User: The target is the DNA replication/recombination mediator RecO N-terminal domain-containing protein from Bacteria candidate phyla.

Target sequence: MIEYSTKAVVLKRVPKGDFDEVITLYTKDMGKISARAKGIRKITSKLSGHLQVGSLVTARLLRKTDIQLIDAFSHRSGLTGPLHRFLLFIEAMTHHDAPDLHFWYGVEYAVENSVFVSGPQELRNRVYRRFLDILGFGSKFAKCGNCGDGKIAYFLPSDIMFLCSNSMKKVASESHEVVEI

Starting minibinder sequence: MSKEEIIKKLIYKLKRQGFSEFKDLLQDPEFQEFVENETIKKIKEFGGELNLSEEEMKEIAKEVVERLKK

Computed backbone of the complex, before any changes:
């Protein structure tokens, strides 16, 4: 049984049974993980307030056969539509147990400095292009994955696909994951 | 705490928080302005230990950005 402490961003929370949740975290030291938070749904839980979706936390974890989240601390919160899309981007573009320090430091900056809470659209677009470069999906010579047009404006993480504006309207207009770039 | 010490602390904090991944974006005026505004927010978070005017905070934020561009 090994205890870890790591910085992380809370990507999502899913109920598990009556009192527990499974928390998906993107972590500095362990990559993307799923951890069980026992008793977090109980009225007496003090942990729940520190695990708001989109928060940057310091998390204490126990590794057994699975991973248990035993403590967390955060000092910032605030979820916006752009931030929620960024969390979906992180989840879609990362693999479990695969740390990537360059990507982590970009995520840490973007969350800590409210890029997707208070940043203007053009800034968010440039930041996404930088994340894609870090991940090895450079946008400079990319073409639309639907029609081949060279003037891309969107990225669809689930398909790893660049899109022009016309194709985005046709194939991704109702997507919760598509990001403007 | 002197202005120089404040500037150095802010730059150190930004570099620890992954700013280097976005340094090239400082060529964009929108990113430059965003960094300045976030720096002012961080100065205000230092609380009552600092007796800085709004103009002094803006001056410090601009100097932080200029040094980060270096």
């Amino acid at each position: 049984m090994i205890e870890y402490s790591t910085k992380a961003v809370v990507l999502k929370r899913v109920p598990k049974g009556d009192f527990d949740e499974v928390i998906t975290l993107y972590t500095k030291d362990m990559g993307k993980i799923s951890a069980r938070a026992k008793g977090i749904r109980k009225i007496t839980s003090k942990l729940s307030g520190h695990l708001q979706v989109g928060s940057l936390v310091t998390a204490r974890l126990l590794r057994k056969t699975d991973i248990q989240l035993i403590d967390a601390f955060s000092h910032r919160s605030g979820l916006t539509g752009p931030l929620h899309r960024f969390l979906l981007f992180i989840e879609a573009m990362t693999h479990h147990d695969a740390p990537d320090l360059h990507f982590w430091y970009g995520v840490e900056y973007a969350v800590e400095n409210s890029v997707f809470v208070s940043g203007p659209q053009e800034l968010r677009n440039r930041v996404y292009r930088r994340f894609l470069d870090i991940l090895g999906f450079g946008s400079k010579f990319a073409k639309c994955g639907n029609c081949g047009d060279g003037k891309i404006a969107y990225f669809l993480p689930s398909d790893i696909m660049f899109l022009c504006s016309n194709s985005m309207k046709k194939v991704a207009s109702e997507s919760h994951e598509v990001v403007e770039i | 705490m002197s202005k120089e010490e404040i500037i150095k602390k802010l730059i150190y904090k930004l570099k620890r928080q992954g700013f280097s991944e976005f340094k090239d974006l400082l060529q964009d005026p929108e990113f430059q302005e965003f960094v300045e505004n976030e720096t002012i927010k961080k100065i205000k978070e230092f609380g009552g230990e600092l007796n800085l005017s709004e103009e002094e905070m803006k001056e410090i934020a601009k100097e932080v950005v200029e040094r980060l561009k270096k």

All structures and binding effects here are computed from models of the complex and its interface, not measured.

Explain how F34V in the binder is predicted to change binding.

Advisor: It is predicted to erode binding severely. F34, on the binder's third helix, lies against target V115, G119 and L123. With valine there, the binder cannot be placed on the target with confidence, so its new contacts are unknown. Valine is hydrophobic too, but probably too short to cover the patch that the ring does. The starting sequence remains the working design.

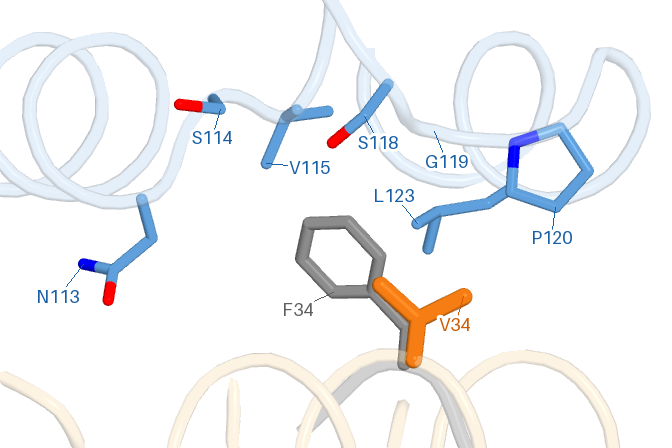
F34V is overlaid on the starting pose, with the old side chain gray, the new one orange and target residues, including V115, G119 and L123, blue. Dashes in these pictures mark polar contacts in a single prediction; the text goes by what most predictions agree on, which may be fewer bonds.

User: Does the E21Q mutant gain or lose affinity compared with the working design?

Advisor: It loses predicted affinity. E21, on the binder's second helix, forms a salt bridge with target R130, hydrogen-bonds to H102 and rests against H102, Y105 and G106. Glutamine keeps only the G106 contact and a backbone hydrogen bond with R130. The looser fit against H102 and Y105 may be the cost, though this mutant cannot separate that from the lost polar contacts. E21 stays.

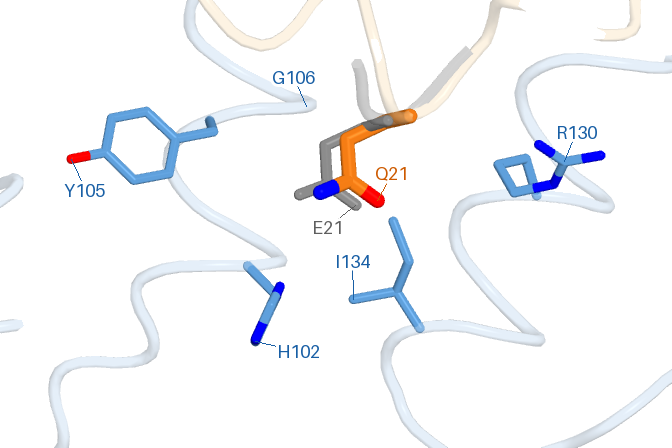
E21Q is shown with target H102, Y105, G106 and R130.

User: How does Q17N look for binding?

Advisor: Poor; modelled binding deteriorates, so Q17 stays. At this position on the binder's first helix, both amides touch target E112, and the main chain hydrogen-bonds to that of target Y109. Elsewhere, binder L25 loses contact with target R126. The shorter side chain may shift how the binder sits, but the local contacts do not explain the decline.

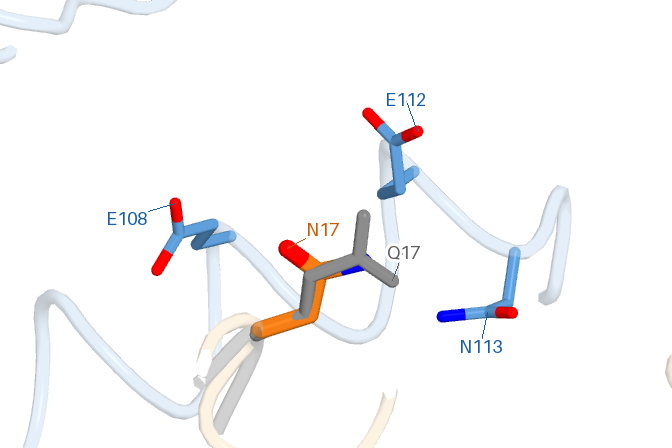
Q17N is shown with target E108, E112 and N113.

User: Briefly, what does F19I do to binding?

Advisor: It boosts predicted binding, and F19I enters the working design. On the binder's second helix, isoleucine leans against target Y109 as phenylalanine does, while nearby binder Q17 gains a hydrogen bond to target N113. A plausible reading is that the smaller, branched side chain preserves the hydrophobic contact and lets its neighbours settle more favorably.

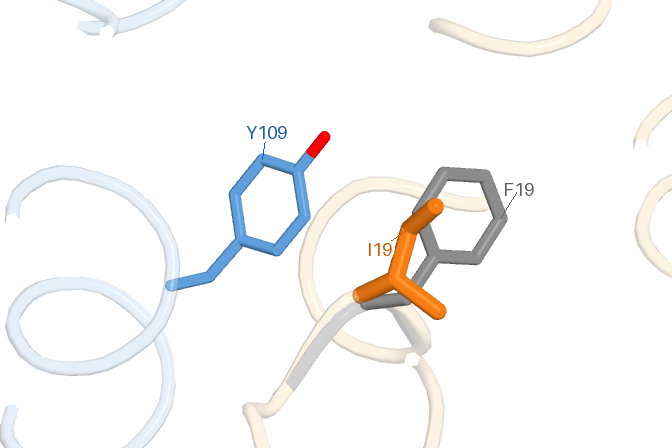
F19I is shown beside target Y109.

User: Does E45R raise or lower affinity relative to this working design?

Advisor: Neither; computed affinity is conserved. E45, on the binder's third helix, forms a salt bridge with target R76, whereas arginine finds no lasting contact. The bridge seems to contribute little, as is common for ion pairs exposed to water. The change is not carried forward.

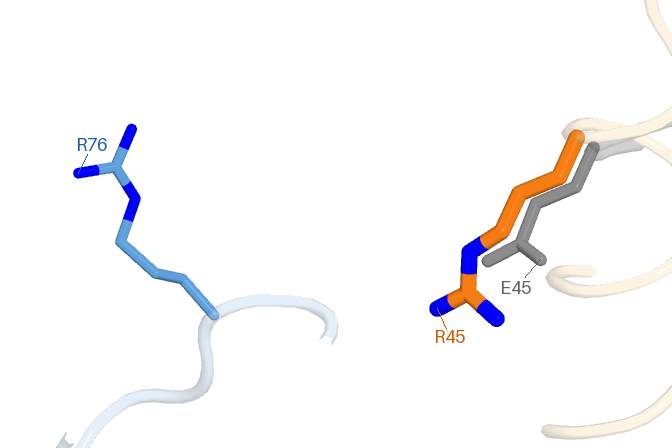
E45R is shown with target R76.

User: What is the outlook for E38K?

Advisor: Unfavorable, with weaker binding predicted. E38, on the binder's third helix, hydrogen-bonds to target S118. Lysine keeps that bond and adds one to the backbone of target N113, which binder F34 now also touches. However, binder E30 loses contact with target P120, and the bridge from binder E45 to target R76 disappears. The long, positive side chain may nudge the helix into a poorer position despite the added bond. E38 stays.

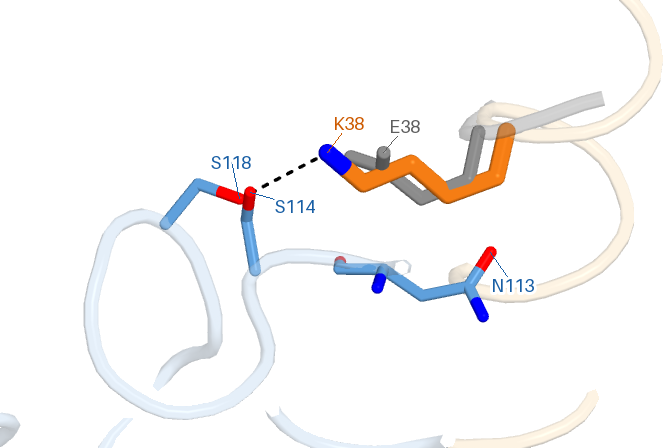
E38K is shown with target N113, S114 and S118.

User: How does R16H affect binding?

Advisor: It leaves predicted binding about as it is. R16, on the binder's first helix, sits near target K7, another positive charge. Histidine relieves that pairing but only grazes target Y105 and E108, and binder E45 loses its bridge to target R76. Either the repulsion is mild or small effects cancel. The working design keeps R16.

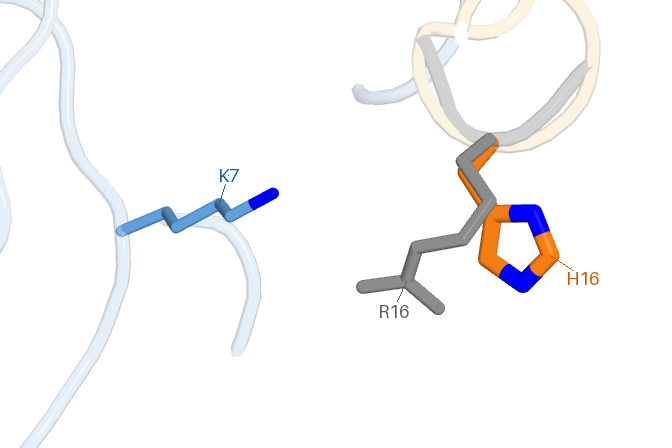
R16H is shown beside target K7.

User: Does the Q17R mutant gain or lose affinity?

Advisor: It loses a great deal of predicted affinity and is set aside. In the working design, Q17 touches target E112, hydrogen-bonds to N113 and shares a main-chain hydrogen bond with Y109. Arginine gives up all of these and brings its positive charge near target K7, which binder R16 no longer approaches. Binder E38 also loses its bond to target S118, while binder F34 gains contact with target N113. The bulky, charged side chain probably unseats this part of the backbone.

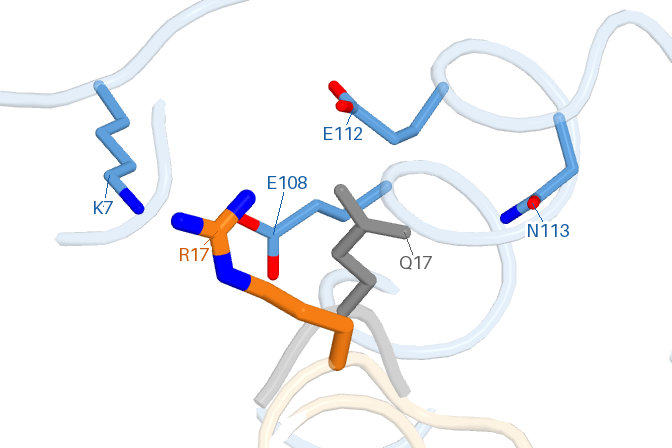
Q17R is shown with target K7, E108, E112 and N113.

User: How does E38Q look for binding?

Advisor: Unremarkable, with modelled binding essentially unchanged. The hydrogen bond to target S118 gives way to glancing contact with N113 and S118, and binder E30 gains a salt bridge with target R126. Neither the negative charge nor the bond at position 38 appears essential, although the new bridge could be compensating. E38 stays.

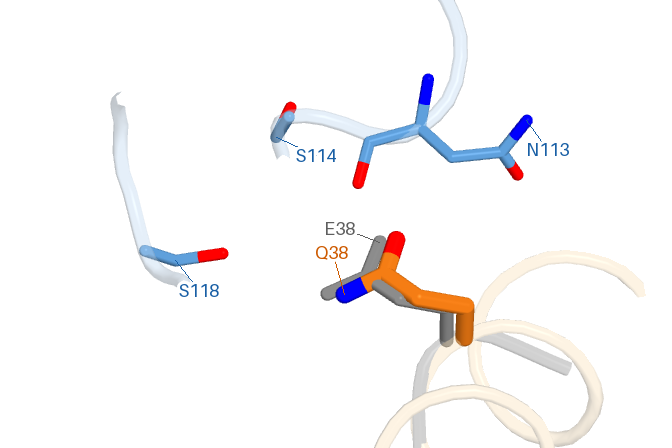
E38Q is shown with target N113, S114 and S118.

User: Explain briefly how S20N changes binding.

Advisor: Binding is expected to stay much the same. Position 20 is on the binder's second helix, where neither serine nor asparagine makes a persistent contact with the target. Exchanging small polar residues there presumably goes unnoticed by the interface. The working design keeps S20.

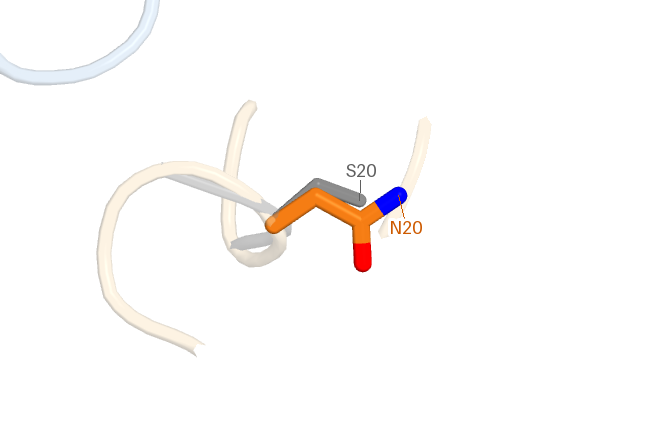
S20N is shown with no target residue near enough to draw.

User: Is affinity gained or lost with Q17G?

Advisor: Neither; predicted affinity holds. Glycine has no side chain to touch target E112 or bond to N113, but it retains the main-chain hydrogen bond with Y109. Binder R16 is also no longer near target K7, which may offset the losses. This suggests that the glutamine side chain is dispensable when the backbone stays seated. With no clear gain, Q17 remains.

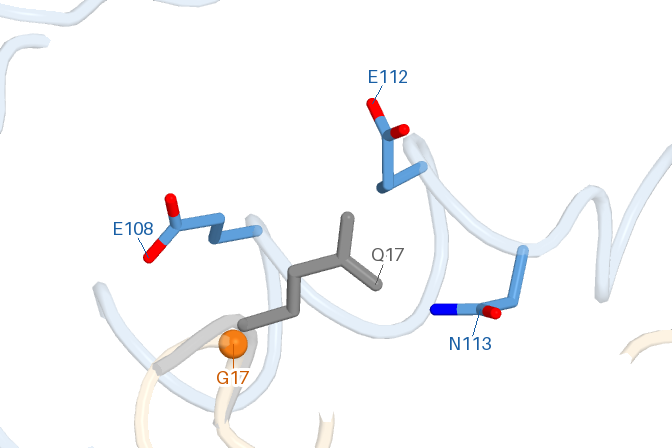
Q17G is shown with target E108, E112 and N113.

User: How does binding look with E30L?

Advisor: Promising: predicted binding improves. E30, on the binder's third helix, touches only target P120 in the working design. Leucine nestles against target P120, E122 and L123. Its nonpolar side chain likely suits the proline ring and the target's leucine, and removing a negative charge near E122 may help too. E30L joins F19I in the working design.

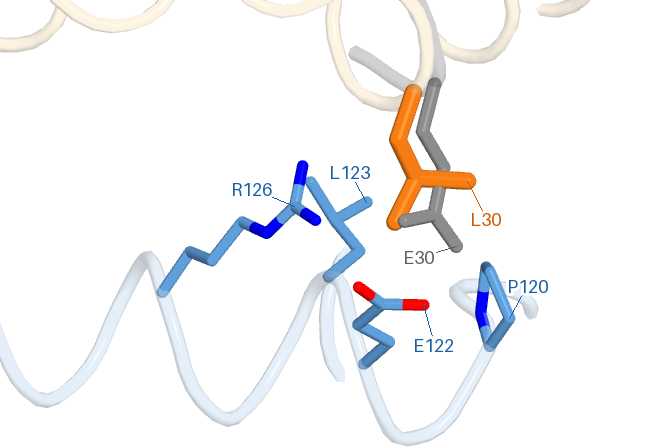
E30L is shown with target P120, E122, L123 and R126.

User: What does K42L do to binding, in short?

Advisor: It erodes computed binding. K42, on the binder's third helix, hydrogen-bonds to target N113. Leucine's side chain cannot donate that bond and finds no stable contact in exchange. This position appears to need reach and a polar tip, so K42 stays.

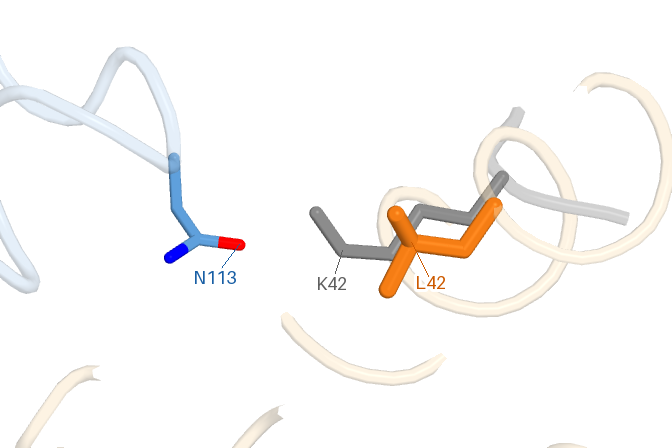
K42L is shown beside target N113.

User: Does the E21V mutant gain or lose affinity against the working design?

Advisor: Neither; affinity is predicted to be conserved. Valine gives up the salt bridge with target R130 and the hydrogen bond to H102, yet still fits against H102, Y105 and G106 and keeps the backbone hydrogen bond with R130. E21Q loses the same polar contacts along with the fit against H102 and Y105, and it fares worse. The comparison suggests that packing matters more than charge here. The working design retains E21.

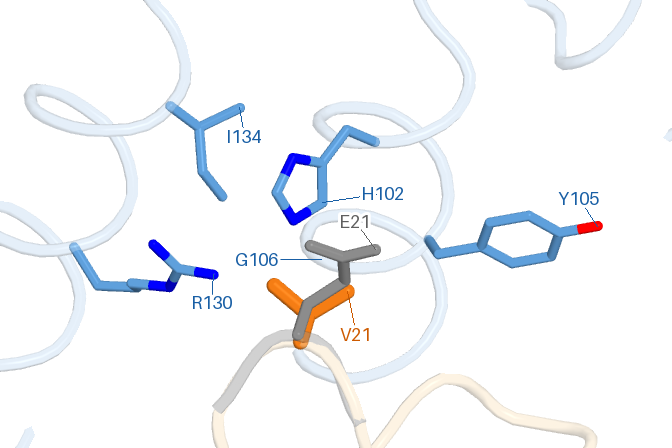
E21V is shown with target H102, Y105, G106 and R130.

User: What are the prospects for Q17M?

Advisor: Poor; predicted binding declines, and Q17 stays. Methionine keeps the main-chain bond with target Y109 and the contact with E112, but loses the hydrogen bond to N113. Glycine loses that bond without penalty, so its absence is not a full explanation. Perhaps a sizeable nonpolar group sits less comfortably by these polar target residues than no side chain at all.

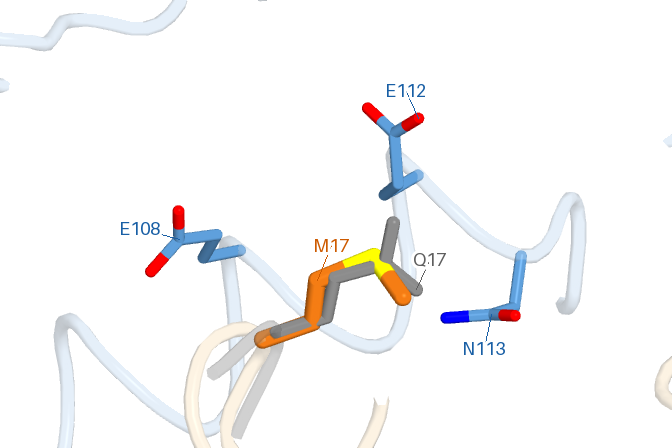
Q17M is shown with target E108, E112 and N113.

User: How does E38Q affect binding now that the working design carries L30?

Advisor: It again leaves modelled binding about as it is. Glutamine trades the hydrogen bond to target S118 for a light brush with N113 and S118. Binder L30 cannot form a compensating salt bridge, which strengthens the inference that the S118 bond contributes little. E38 is retained.

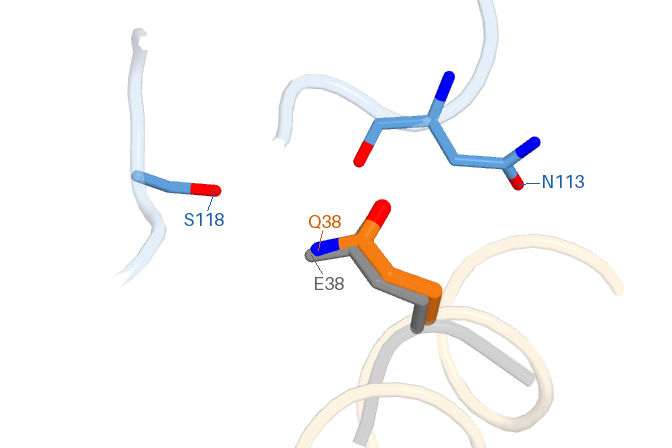
E38Q is shown with target N113 and S118.

User: Does the I19E mutant gain or lose affinity?

Advisor: It loses predicted affinity heavily, so I19 stays. Isoleucine rests against target Y109, whereas the glutamate mutant has no reliable bound arrangement from which to read contacts. Since phenylalanine and isoleucine both serve here, the likely problem is forcing a charged, water-loving group against the tyrosine ring.

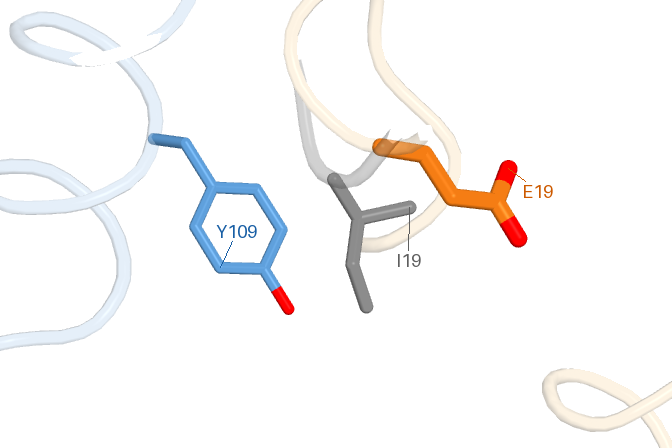
I19E is shown beside target Y109.

User: Which design comes out best overall?

Advisor: The working design with F19I and E30L does. It is predicted to bind far better than the starting sequence, and its interface is modelled with confidence.

Final sequence: MSKEEIIKKLIYKLKRQGISEFKDLLQDPLFQEFVENETIKKIKEFGGELNLSEEEMKEIAKEVVERLKK

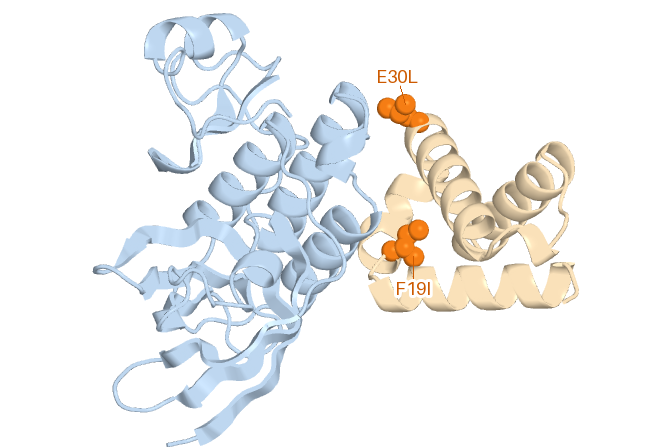
The whole final complex is shown with the target pale blue, the binder pale orange and the changed side chains, I19 and L30, as orange spheres.

User: What does this target want from a binder?

Advisor: The predictions favor a hydrophobic face on the binder's second and third helices. Isoleucine at 19 suits target Y109 better than phenylalanine does, leucine at 30 covers target P120, E122 and L123, and the large ring of F34 spans target V115, G119 and L123. Binder F22 lies among target G106, Y109, V127, R130 and F131, with binder L25 and F31 extending that face and binder D28 pairing with target R126, though no mutant tests these positions.

Around that face, the models favor binder K42 as a hydrogen-bond donor to target N113, and a residue at 21, glutamate or valine, that fits against target H102, Y105 and G106. Binder position 17 does best as glutamine or glycine, with its backbone bonded to target Y109. The binder tolerates R16H, S20N, E38Q and E45R without clear benefit.

The predictions weigh most heavily against shrinking binder F34 to valine, putting glutamate at 19 or putting arginine at 17. They also disfavor asparagine or methionine at 17, glutamine at 21, lysine at 38 and leucine at 42.